# Mutating an antibody Fv against BamE

The target is outer membrane protein assembly factor BamE, from Bacteroidota: MSYNPNYPFDKEKWLTNKDKRYELSADIIESKMLIGKTKSEIKQLLGDEGNSDNSDYWNYYLGFRSGFAIIDASVLYNEFEDGKAVKIGQRET

The starting Fv, numbered sequentially along each chain: VH: EVKLDETGGGLVQPGRPMKLSCVASGFTFDLYAMNWVRQSPEKGLEWVAQILPESNDYETYYSDSVKGRFTISRDDSKSSVYLQMNNLRVEDMGIYYCTGLRFIYEYWGQGTSVTVSS VL: DVVMTQTPLSLPVSLGDQASISCRSSQSIVNKNGKIHLRWYLQKPGQSPKVLIYKVSNRLSGVPDRFSGSGSGTDFTLKISRVEAEDLGVYFCSQINDESETFGGGTKLEIK

The predicted pose of the binder on its target:
């Protein structure tokens, strides 16, 4: 049985435990809580990750995958159209 | 400034034990996979052992050449990683580097010399 | 075990020459995430190795663009387009798979 937590989004855990954000990302995606939000609103929810306000492609760090060397990371990606988030997902780097 | 400071090397007879220590500063030690890597003229660079963070249950990995003889451990409260080397062999001699790895970030110490000779 | 075979062992050059160093793995080095963690290091005398290239072709910050990495499958190459004095030393490739890291035997880049 593999470890695969899916906890409700919690802003305090998101901000203070960056290496375990992968436990929260499924709720963010499945609830669609970011869809339709502005870049400013997303910064209020998830914090400032250093993404450019001029970019329509944002990434939030989710943590390293378990296993040897801790060299592969997951990110929560956000794509914007007309200043509003239209696509949210998770990918490996 | 990142520093990894290895100590504990020296001269040891075959069959005897030795313990290496590494003290880290300048980075968030408890998030890194920590390693020992050794270098000798005959074998070049050889990865020896790795210990993962607490969030990965401190899982350990060993090269086949040292399994059963070497034990890696860490103490996050002291930002330190250790290598207990038992039953040392001549082929274990070399410079032992402490390294840290997280994503693209990789840090190496300057190494401590281990000489295995009668 | 993955064996990394590096050629040549010694590469004498004149300053300004192009240098090319080969690294070949004994088997696939694609990890469980579909990534190839093929790396290139430079070790200068009296120093520990420093990584230059990660994931086959990506330069770390501060690495000059005269360094380029390439390759696929089991065949990988580091090229230096115009060798400078600061580039001299021993180059190593390495791979990180799901359970270990293994290094090539090294290539000494030196003035002929």
């Amino acid at each position: 049985m593999s470890y695969n937590p899916n906890y409700p989004f919690d802003k305090e855990k998101w901000l203070t435990n960056k290496d375990k954000r992968y436990e929260l990302s499924a709720d963010i995606i499945e609830s669609k809580m970011l869809i339709g939000k502005t870049k400013s609103e997303i910064k209020q929810l998830l914090g400032d990750e250093g993404n450019s306000d001029n970019s329509d492609y944002w990434n939030y760090y989710l943590g390293f995958r378990s296993g040897f060397a801790i060299i592969d990371a997951s990110v929560l990606y956000n794509e914007f159209e007309d200043g509003k988030a239209v696509k949210i997902g998770q990918r490996e780097t | 400034e990142v520093k990894l400071d290895e100590t504990g090397g020296g001269l040891v007879q075959p069959g005897r034990p030795m313990k290496l220590s590494c003290v880290a500063s300048g980075f968030t030690f408890d998030l890194y996979a920590m390693n020992w890597v050794r270098q000798s003229p005959e074998k070049g660079l050889e990865w020896v052992a790795q210990i993962l963070p607490e969030s990965n249950d401190y899982e350990t990995y060993y090269s086949d050449s040292v399994k059963g003889r070497f034990t890696i451990s860490r103490d996050d409260s002291k930002s330190s990683v250790y290598l207990q080397m038992n039953n040392l062999r001549v082929e274990d001699m070399g410079i032992y580097y402490c390294t840290g790895l997280r994503f693209i970030y990789e840090y190496w110490g300057q190494g401590t010399s281990v000489t295995v000779s009668s | 075990d993955v064996v990394m075979t590096q050629t040549p062992l010694s590469l004498p050059v004149s300053l300004g020459d192009q240098a090319s160093i080969s690294c070949r793995s004994s088997q696939s080095i694609v990890n469980k995430n579909g990534k190839i963690h093929l790396r290139w290091y430079l070790q200068k005398p009296g120093q520990s190795p420093k990584v230059l290239i990660y994931k086959v072709s990506n330069r770390l910050s501060g690495v000059p663009d005269r360094f380029s990495g390439s390759g696929s499958g089991t065949d990988f190459t580091l090229k230096i387009s115009r060798v400078e004095a600061e580039d001299l030393g021993v180059y190593f490739c390495s791979q990180i798979n799901d359970e270990s890291e293994t290094f090539g035997g090294g290539t000494k880049l030196e003035i002929k």

All structures and effects on binding here are computed predictions, presumably reasonable but not measured.

## Heavy-chain L101Y

What happens when heavy-chain Leu101, in CDR-H3, becomes tyrosine?

The mutant is predicted to bind more weakly than the starting design, which remains the reference. Leucine rests against target Ile71. Tyrosine may be too bulky there, but the mutant cannot be placed reliably on the target, so the cause is uncertain.

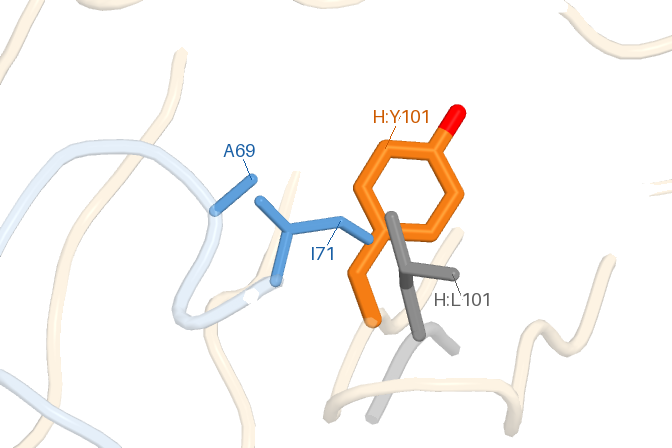
Heavy-chain L101Y, with the old side chain gray, the new one orange, and target Ala69 and Ile71 blue. Here and below, any dashes link polar atoms that lie close in one sampled model; the text counts only contacts that most of the models share.

## Heavy-chain Q50M and F103Y, light-chain E99V

How does the Fv take these mutations across CDR-H2, CDR-H3 and CDR-L3?

Together they give a predicted loss and are dropped. In the reference, heavy-chain Gln50 touches target Phe68 and hydrogen-bonds to the backbone of target Ala69, which methionine's side chain cannot do. Heavy-chain Phe103 lies against target Phe64 and Ala73, while light-chain Glu99 only grazes target Phe68. The mutant has no dependable pose, and no single mutation can be blamed.

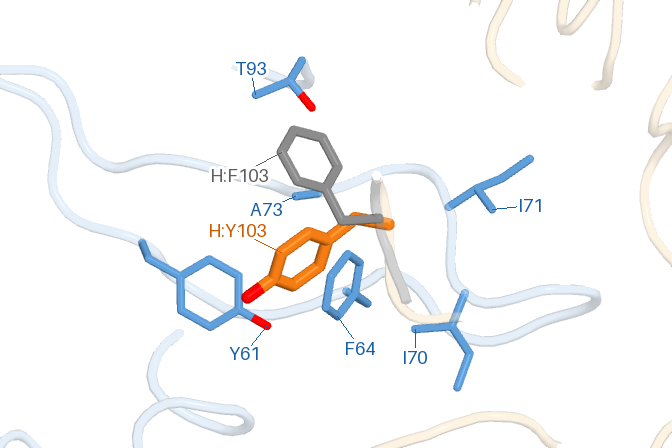
Heavy-chain F103Y, laid onto the earlier pose, near target Phe64, Ile70 and Ala73.

## Heavy-chain D57Y

What does tyrosine do in place of heavy-chain Asp57, in CDR-H2?

It brings a large predicted gain and becomes part of the reference. Aspartate has no stable contact, whereas tyrosine lies against target Tyr3, Pro5 and Tyr22 and hydrogen-bonds to Tyr22 and Glu23. A ring with a hydroxyl plausibly suits this partly aromatic, partly polar patch. Nearby, heavy-chain Glu54 gains a salt bridge to target Lys20, although heavy-chain Arg102 loses its bridge to target Asp19.

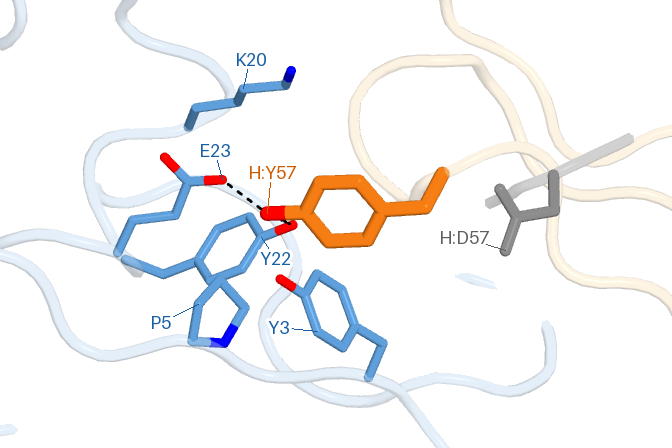
Heavy-chain D57Y with target Tyr3, Pro5, Tyr22 and Glu23.

## Light-chain H37G

What if light-chain His37, in CDR-L1, is cut back to glycine?

This is predicted to be strongly deleterious, so histidine stays. It contacts target Ile71 and Asp72 and hydrogen-bonds to the latter. Removing that side chain probably explains the loss, though the mutant's position on the target is unclear.

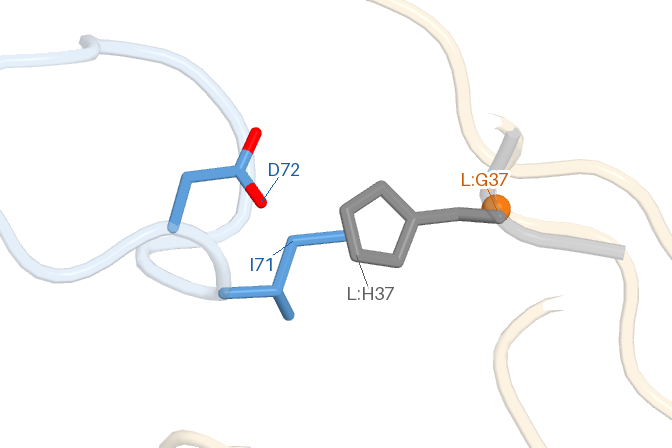
Light-chain H37G, laid onto the earlier pose, beside target Ile71 and Asp72.

## Heavy-chain Y32N

How does asparagine compare with heavy-chain Tyr32, in CDR-H1?

The mutant is expected to be a much weaker binder and is set aside. Both residues merely brush target Ile70, so direct contacts do not explain this. Heavy-chain Glu54, Ser55 and Tyr57 lose interactions with target Lys20, Asp19 and Tyr22, respectively, suggesting that the ring may support CDR-H2.

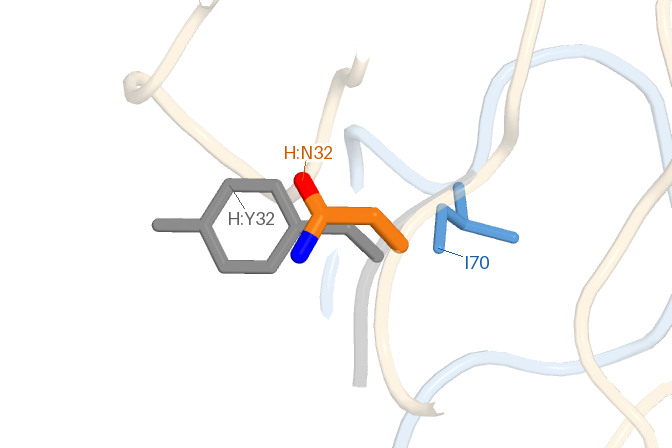
Heavy-chain Y32N beside target Ile70.

## Heavy-chain P53R and F103I, light-chain N33Y

What comes of this combination in CDR-H2, CDR-H3 and CDR-L1?

It is predicted to bind more tightly, and all three mutations enter the reference. Heavy-chain Pro53 touches only target Ile70. Arginine keeps that contact, reaches target Phe64, hydrogen-bonds to target Tyr61 and forms a salt bridge with target Asp19.

Heavy-chain Ile103 still meets target Phe64 but lacks phenylalanine's backbone hydrogen bond to target Ile70. Light-chain Tyr33 stays against target Asp72 and Glu92, without asparagine's hydrogen bonds to target Ser66 and Asp72. The new charge pair is a plausible source of the gain, but this step does not isolate it.

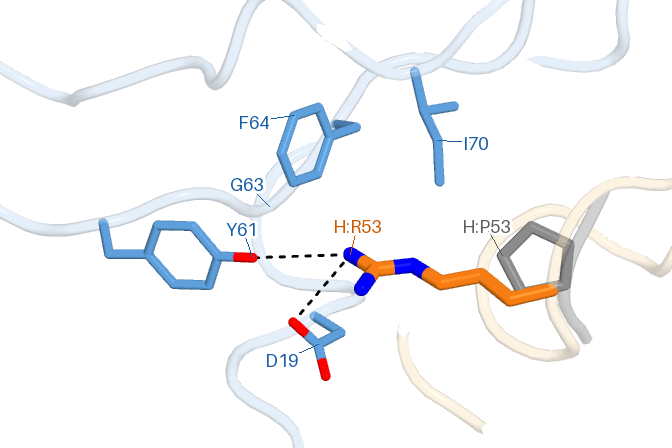
Heavy-chain P53R with target Asp19, Tyr61, Phe64 and Ile70.

## Heavy-chain R53S

What follows when heavy-chain Arg53 alone becomes serine?

A large predicted loss follows, and arginine is retained. Serine only grazes target Ile70 and reaches none of target Asp19, Tyr61 or Phe64. CDR-H3 recovers hydrogen bonds to target Tyr61 and Ile70, apparently without compensating. Arginine's length and positive charge therefore seem valuable here.

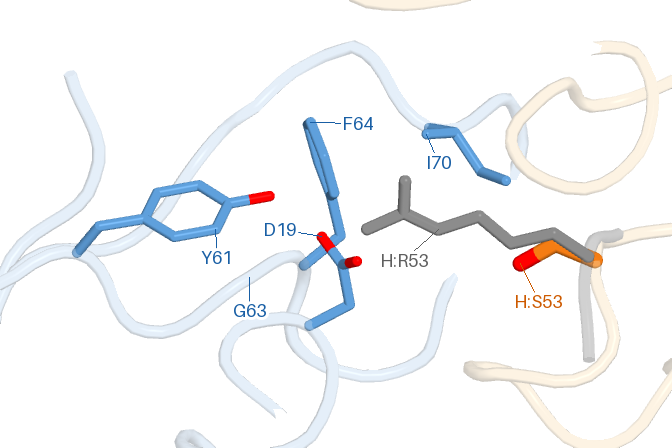
Heavy-chain R53S with target Asp19, Tyr61, Phe64 and Ile70.

## Heavy-chain A33F, light-chain Y33R and K35Y

How do these mutations in CDR-H1 and CDR-L1 fare together?

The mutant is predicted to bind far more weakly, and none is kept. Heavy-chain Phe33 meets target Phe64 and Ile71 instead of alanine's partner, Ile70, and heavy-chain Leu52 and Arg53 also lose target Ile70. Light-chain Arg33 gives up target Asp72 and sits near the like charge of target Arg65. Light-chain Tyr35 keeps lysine's hydrogen bond to the backbone of target Glu92 and adds contacts with target Asp72 and Thr93. Crowding or repulsion could be responsible, but their effects cannot be separated.

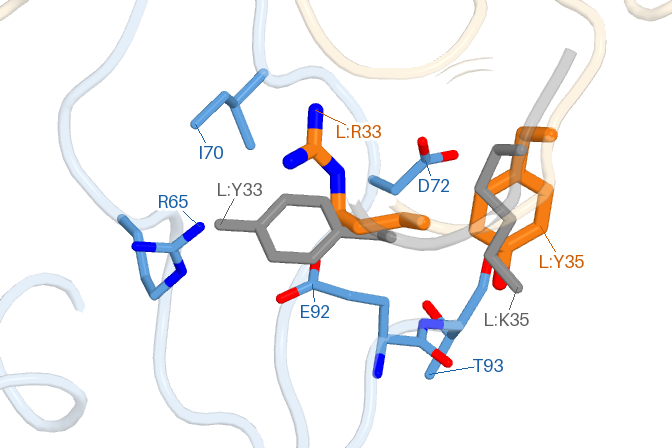
Light-chain Y33R and K35Y with target Arg65, Asp72, Glu92 and Thr93.

## Heavy-chain I103G

What if heavy-chain Ile103, in CDR-H3, is cut back to glycine?

This is predicted to be beneficial and is carried forward. Isoleucine's contact with target Phe64 disappears, but the backbone hydrogen bond to target Ile70 returns. Heavy-chain Arg102 now lies against target Phe64 and hydrogen-bonds to target Tyr61, although some neighboring packing is lost. Glycine may give the loop the room or flexibility to settle against the target.

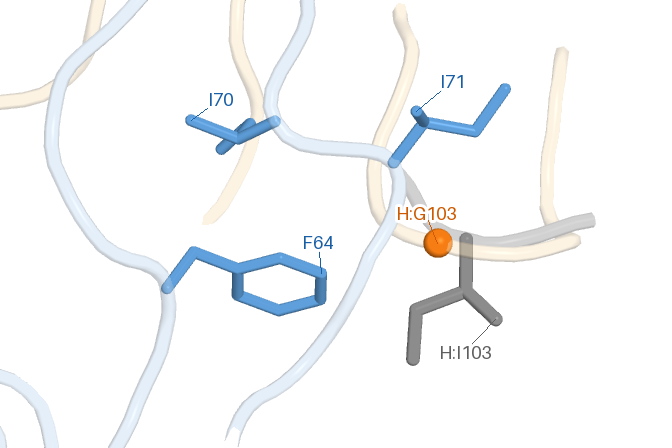
Heavy-chain I103G with target Phe64, Ile70 and Ile71.

## Heavy-chain R53P and G103F, light-chain E99D

What happens when two heavy-chain positions revert to their starting residues and a CDR-L3 glutamate is shortened?

The result is expected to be a much weaker binder, so the reference stands. Heavy-chain Pro53 keeps target Ile70 but forfeits the salt bridge to target Asp19, and heavy-chain Asn56 loses target Ser66. Heavy-chain Phe103 retains the backbone bond and regains target Phe64. Either acid at light-chain position 99 hardly meets target Phe68. Losing arginine is a likely contributor, given heavy-chain R53S, but is not isolated here.

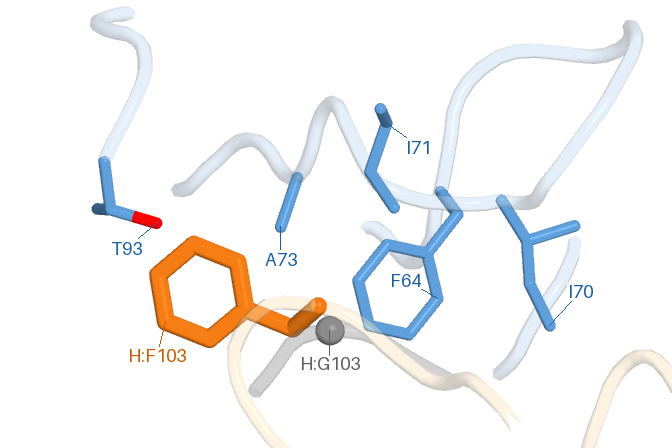
Heavy-chain G103F with target Phe64, Ile70, Ile71 and Ala73.

## Heavy-chain N56I

How does isoleucine serve in place of heavy-chain Asn56, in CDR-H2?

It gives a large predicted loss and is discarded. Asparagine hydrogen-bonds to target Ser66 and the backbone of target Phe64. Isoleucine touches target Ser66 and Ile70, but its side chain cannot make such bonds. Heavy-chain Arg53 and Glu54 also lose their salt bridges, so the amide may help position the whole loop.

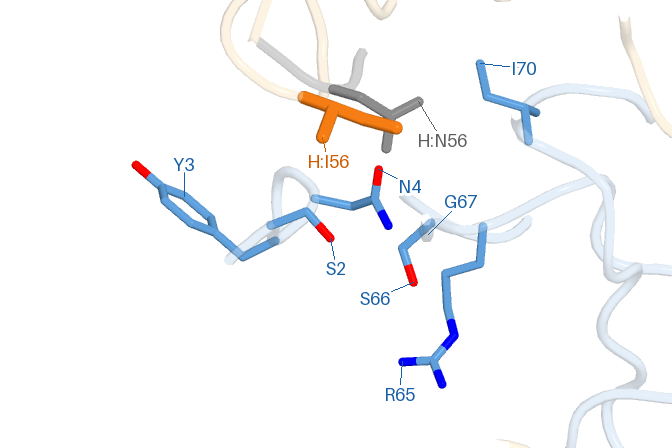
Heavy-chain N56I, with the old binder laid onto the new pose, near target Arg65, Ser66 and Ile70.

## Heavy-chain R102P

What is the effect of proline at heavy-chain Arg102, in CDR-H3?

The mutation is predicted to be highly deleterious, and arginine stays. Its salt bridge to target Asp19, hydrogen bond to target Tyr61 and contact with target Phe64 give way to a glancing touch on target Ile70. The salt bridges of heavy-chain Arg53 and Glu54 vanish too. Besides removing the charge, proline may distort the loop.

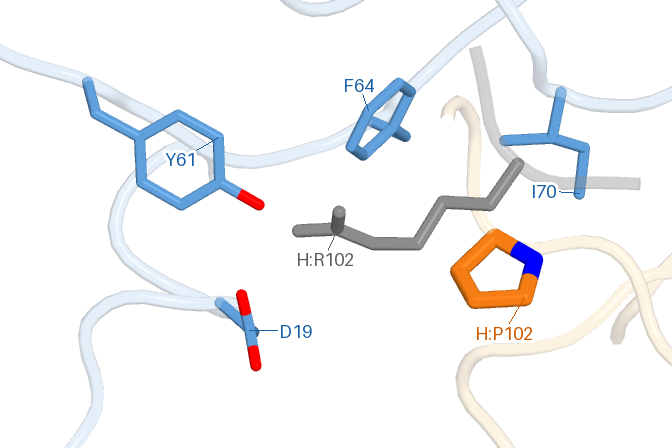
Heavy-chain R102P with target Asp19, Tyr61, Phe64 and Ile70.

## Light-chain K35R

How does arginine compare with light-chain Lys35, in CDR-L1?

The exchange is predicted to be neutral, and the reference keeps lysine. Arginine preserves the hydrogen bond to the backbone of target Glu92 but loses lysine's packing against target Asp72 and Glu92. That packing seems to matter little when the charge and hydrogen bond remain.

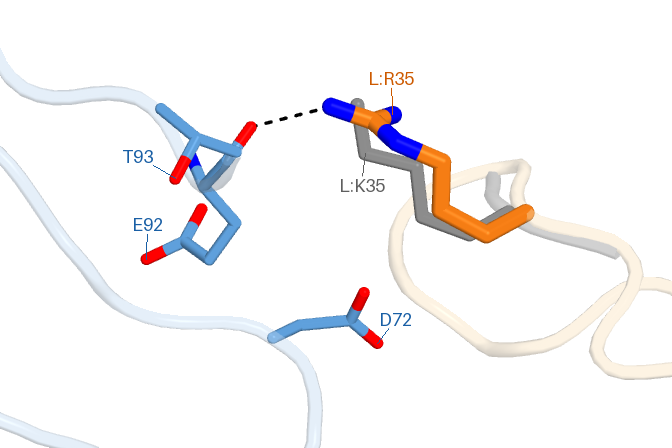
Light-chain K35R with target Asp72, Glu92 and Thr93.

## Heavy-chain Y57D

What does returning heavy-chain Tyr57 to aspartate do in the current reference?

The mutant is predicted to bind more weakly, so tyrosine remains. The ring here contacts target Tyr3 and Lys20, with a hydrogen bond to target Glu23. Aspartate forms a salt bridge to target Lys20, but heavy-chain Glu54 loses its own, and the new acid sits close to target Glu23. It probably just trades salt bridges while adding repulsion and losing packing.

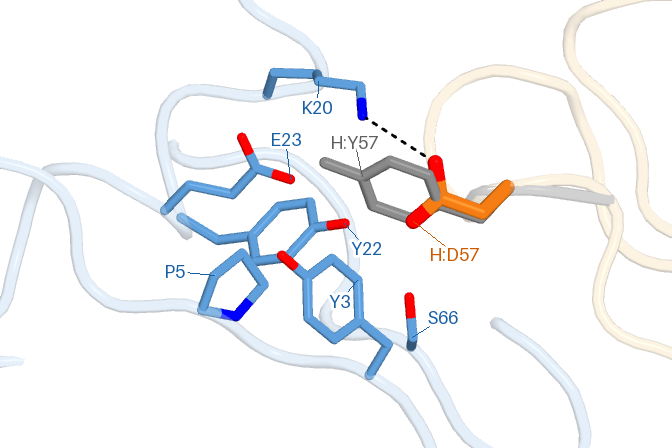
Heavy-chain Y57D with target Tyr3, Lys20 and Glu23.

## Heavy-chain R53Y, E54D and N56W

How does CDR-H2 respond to two aromatic residues and a shorter acid?

This step gives a large predicted loss and is not adopted. Heavy-chain Tyr53 keeps target Ile70 but loses target Asp19, and heavy-chain Asp54 lacks glutamate's bridge to target Lys20. Heavy-chain Trp56 spreads over target Ser2, Tyr3, Arg65 and Ser66 without asparagine's hydrogen bonds. Added bulk seemingly cannot replace these polar interactions, though each mutation's share is unknown.

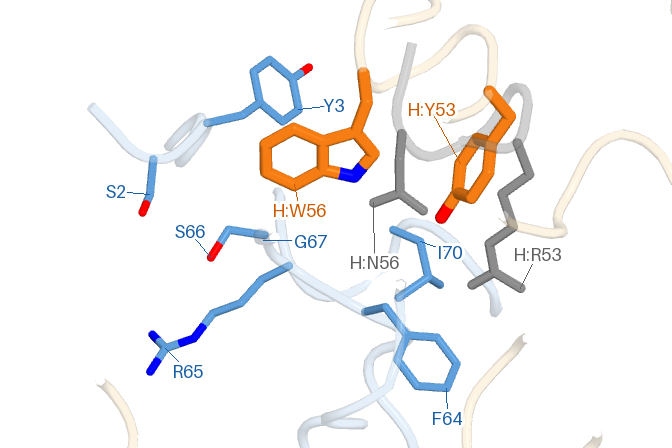
Heavy-chain N56W and R53Y with target Ser2, Tyr3, Arg65, Ser66 and Ile70.

## What the predictions favor

The best design carries heavy-chain P53R, D57Y and F103G with light-chain N33Y, and is expected to be a much stronger binder than the start.

Its sequence: VH: EVKLDETGGGLVQPGRPMKLSCVASGFTFDLYAMNWVRQSPEKGLEWVAQILRESNYYETYYSDSVKGRFTISRDDSKSSVYLQMNNLRVEDMGIYYCTGLRGIYEYWGQGTSVTVSS VL: DVVMTQTPLSLPVSLGDQASISCRSSQSIVNKYGKIHLRWYLQKPGQSPKVLIYKVSNRLSGVPDRFSGSGSGTDFTLKISRVEAEDLGVYFCSQINDESETFGGGTKLEIK

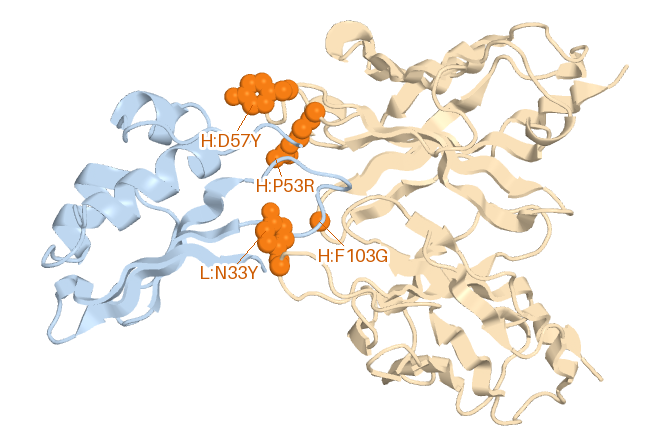
The final complex, with the target pale blue, the binder pale orange and side chains that differ from the start as orange spheres.

The predictions favor a binder that holds the target loop from Phe64 to Asp72 while matching the charges of target Asp19 and Lys20. On the heavy chain, that means arginines at 53 and 102 facing the aspartate, with Glu54 facing the lysine. They also favor a small hydrogen-bonding amide at heavy-chain 56 and tyrosine at 57, reaching target Tyr3 and Glu23. At heavy-chain 103, glycine is preferred to isoleucine, perhaps because it lets the backbone pair with target Ile70.

On the light chain, they favor keeping His37 against target Ile71 and Asp72, while position 35 accepts lysine or arginine. Light-chain Tyr33 is never tested alone, so its value is uncertain.

The predictions argue against tyrosine at heavy-chain 101, an acid near target Glu23, and trading the polar contacts of CDR-H2 for hydrophobic bulk. They also caution against treating a residue like heavy-chain Tyr32 as dispensable just because it scarcely meets the target.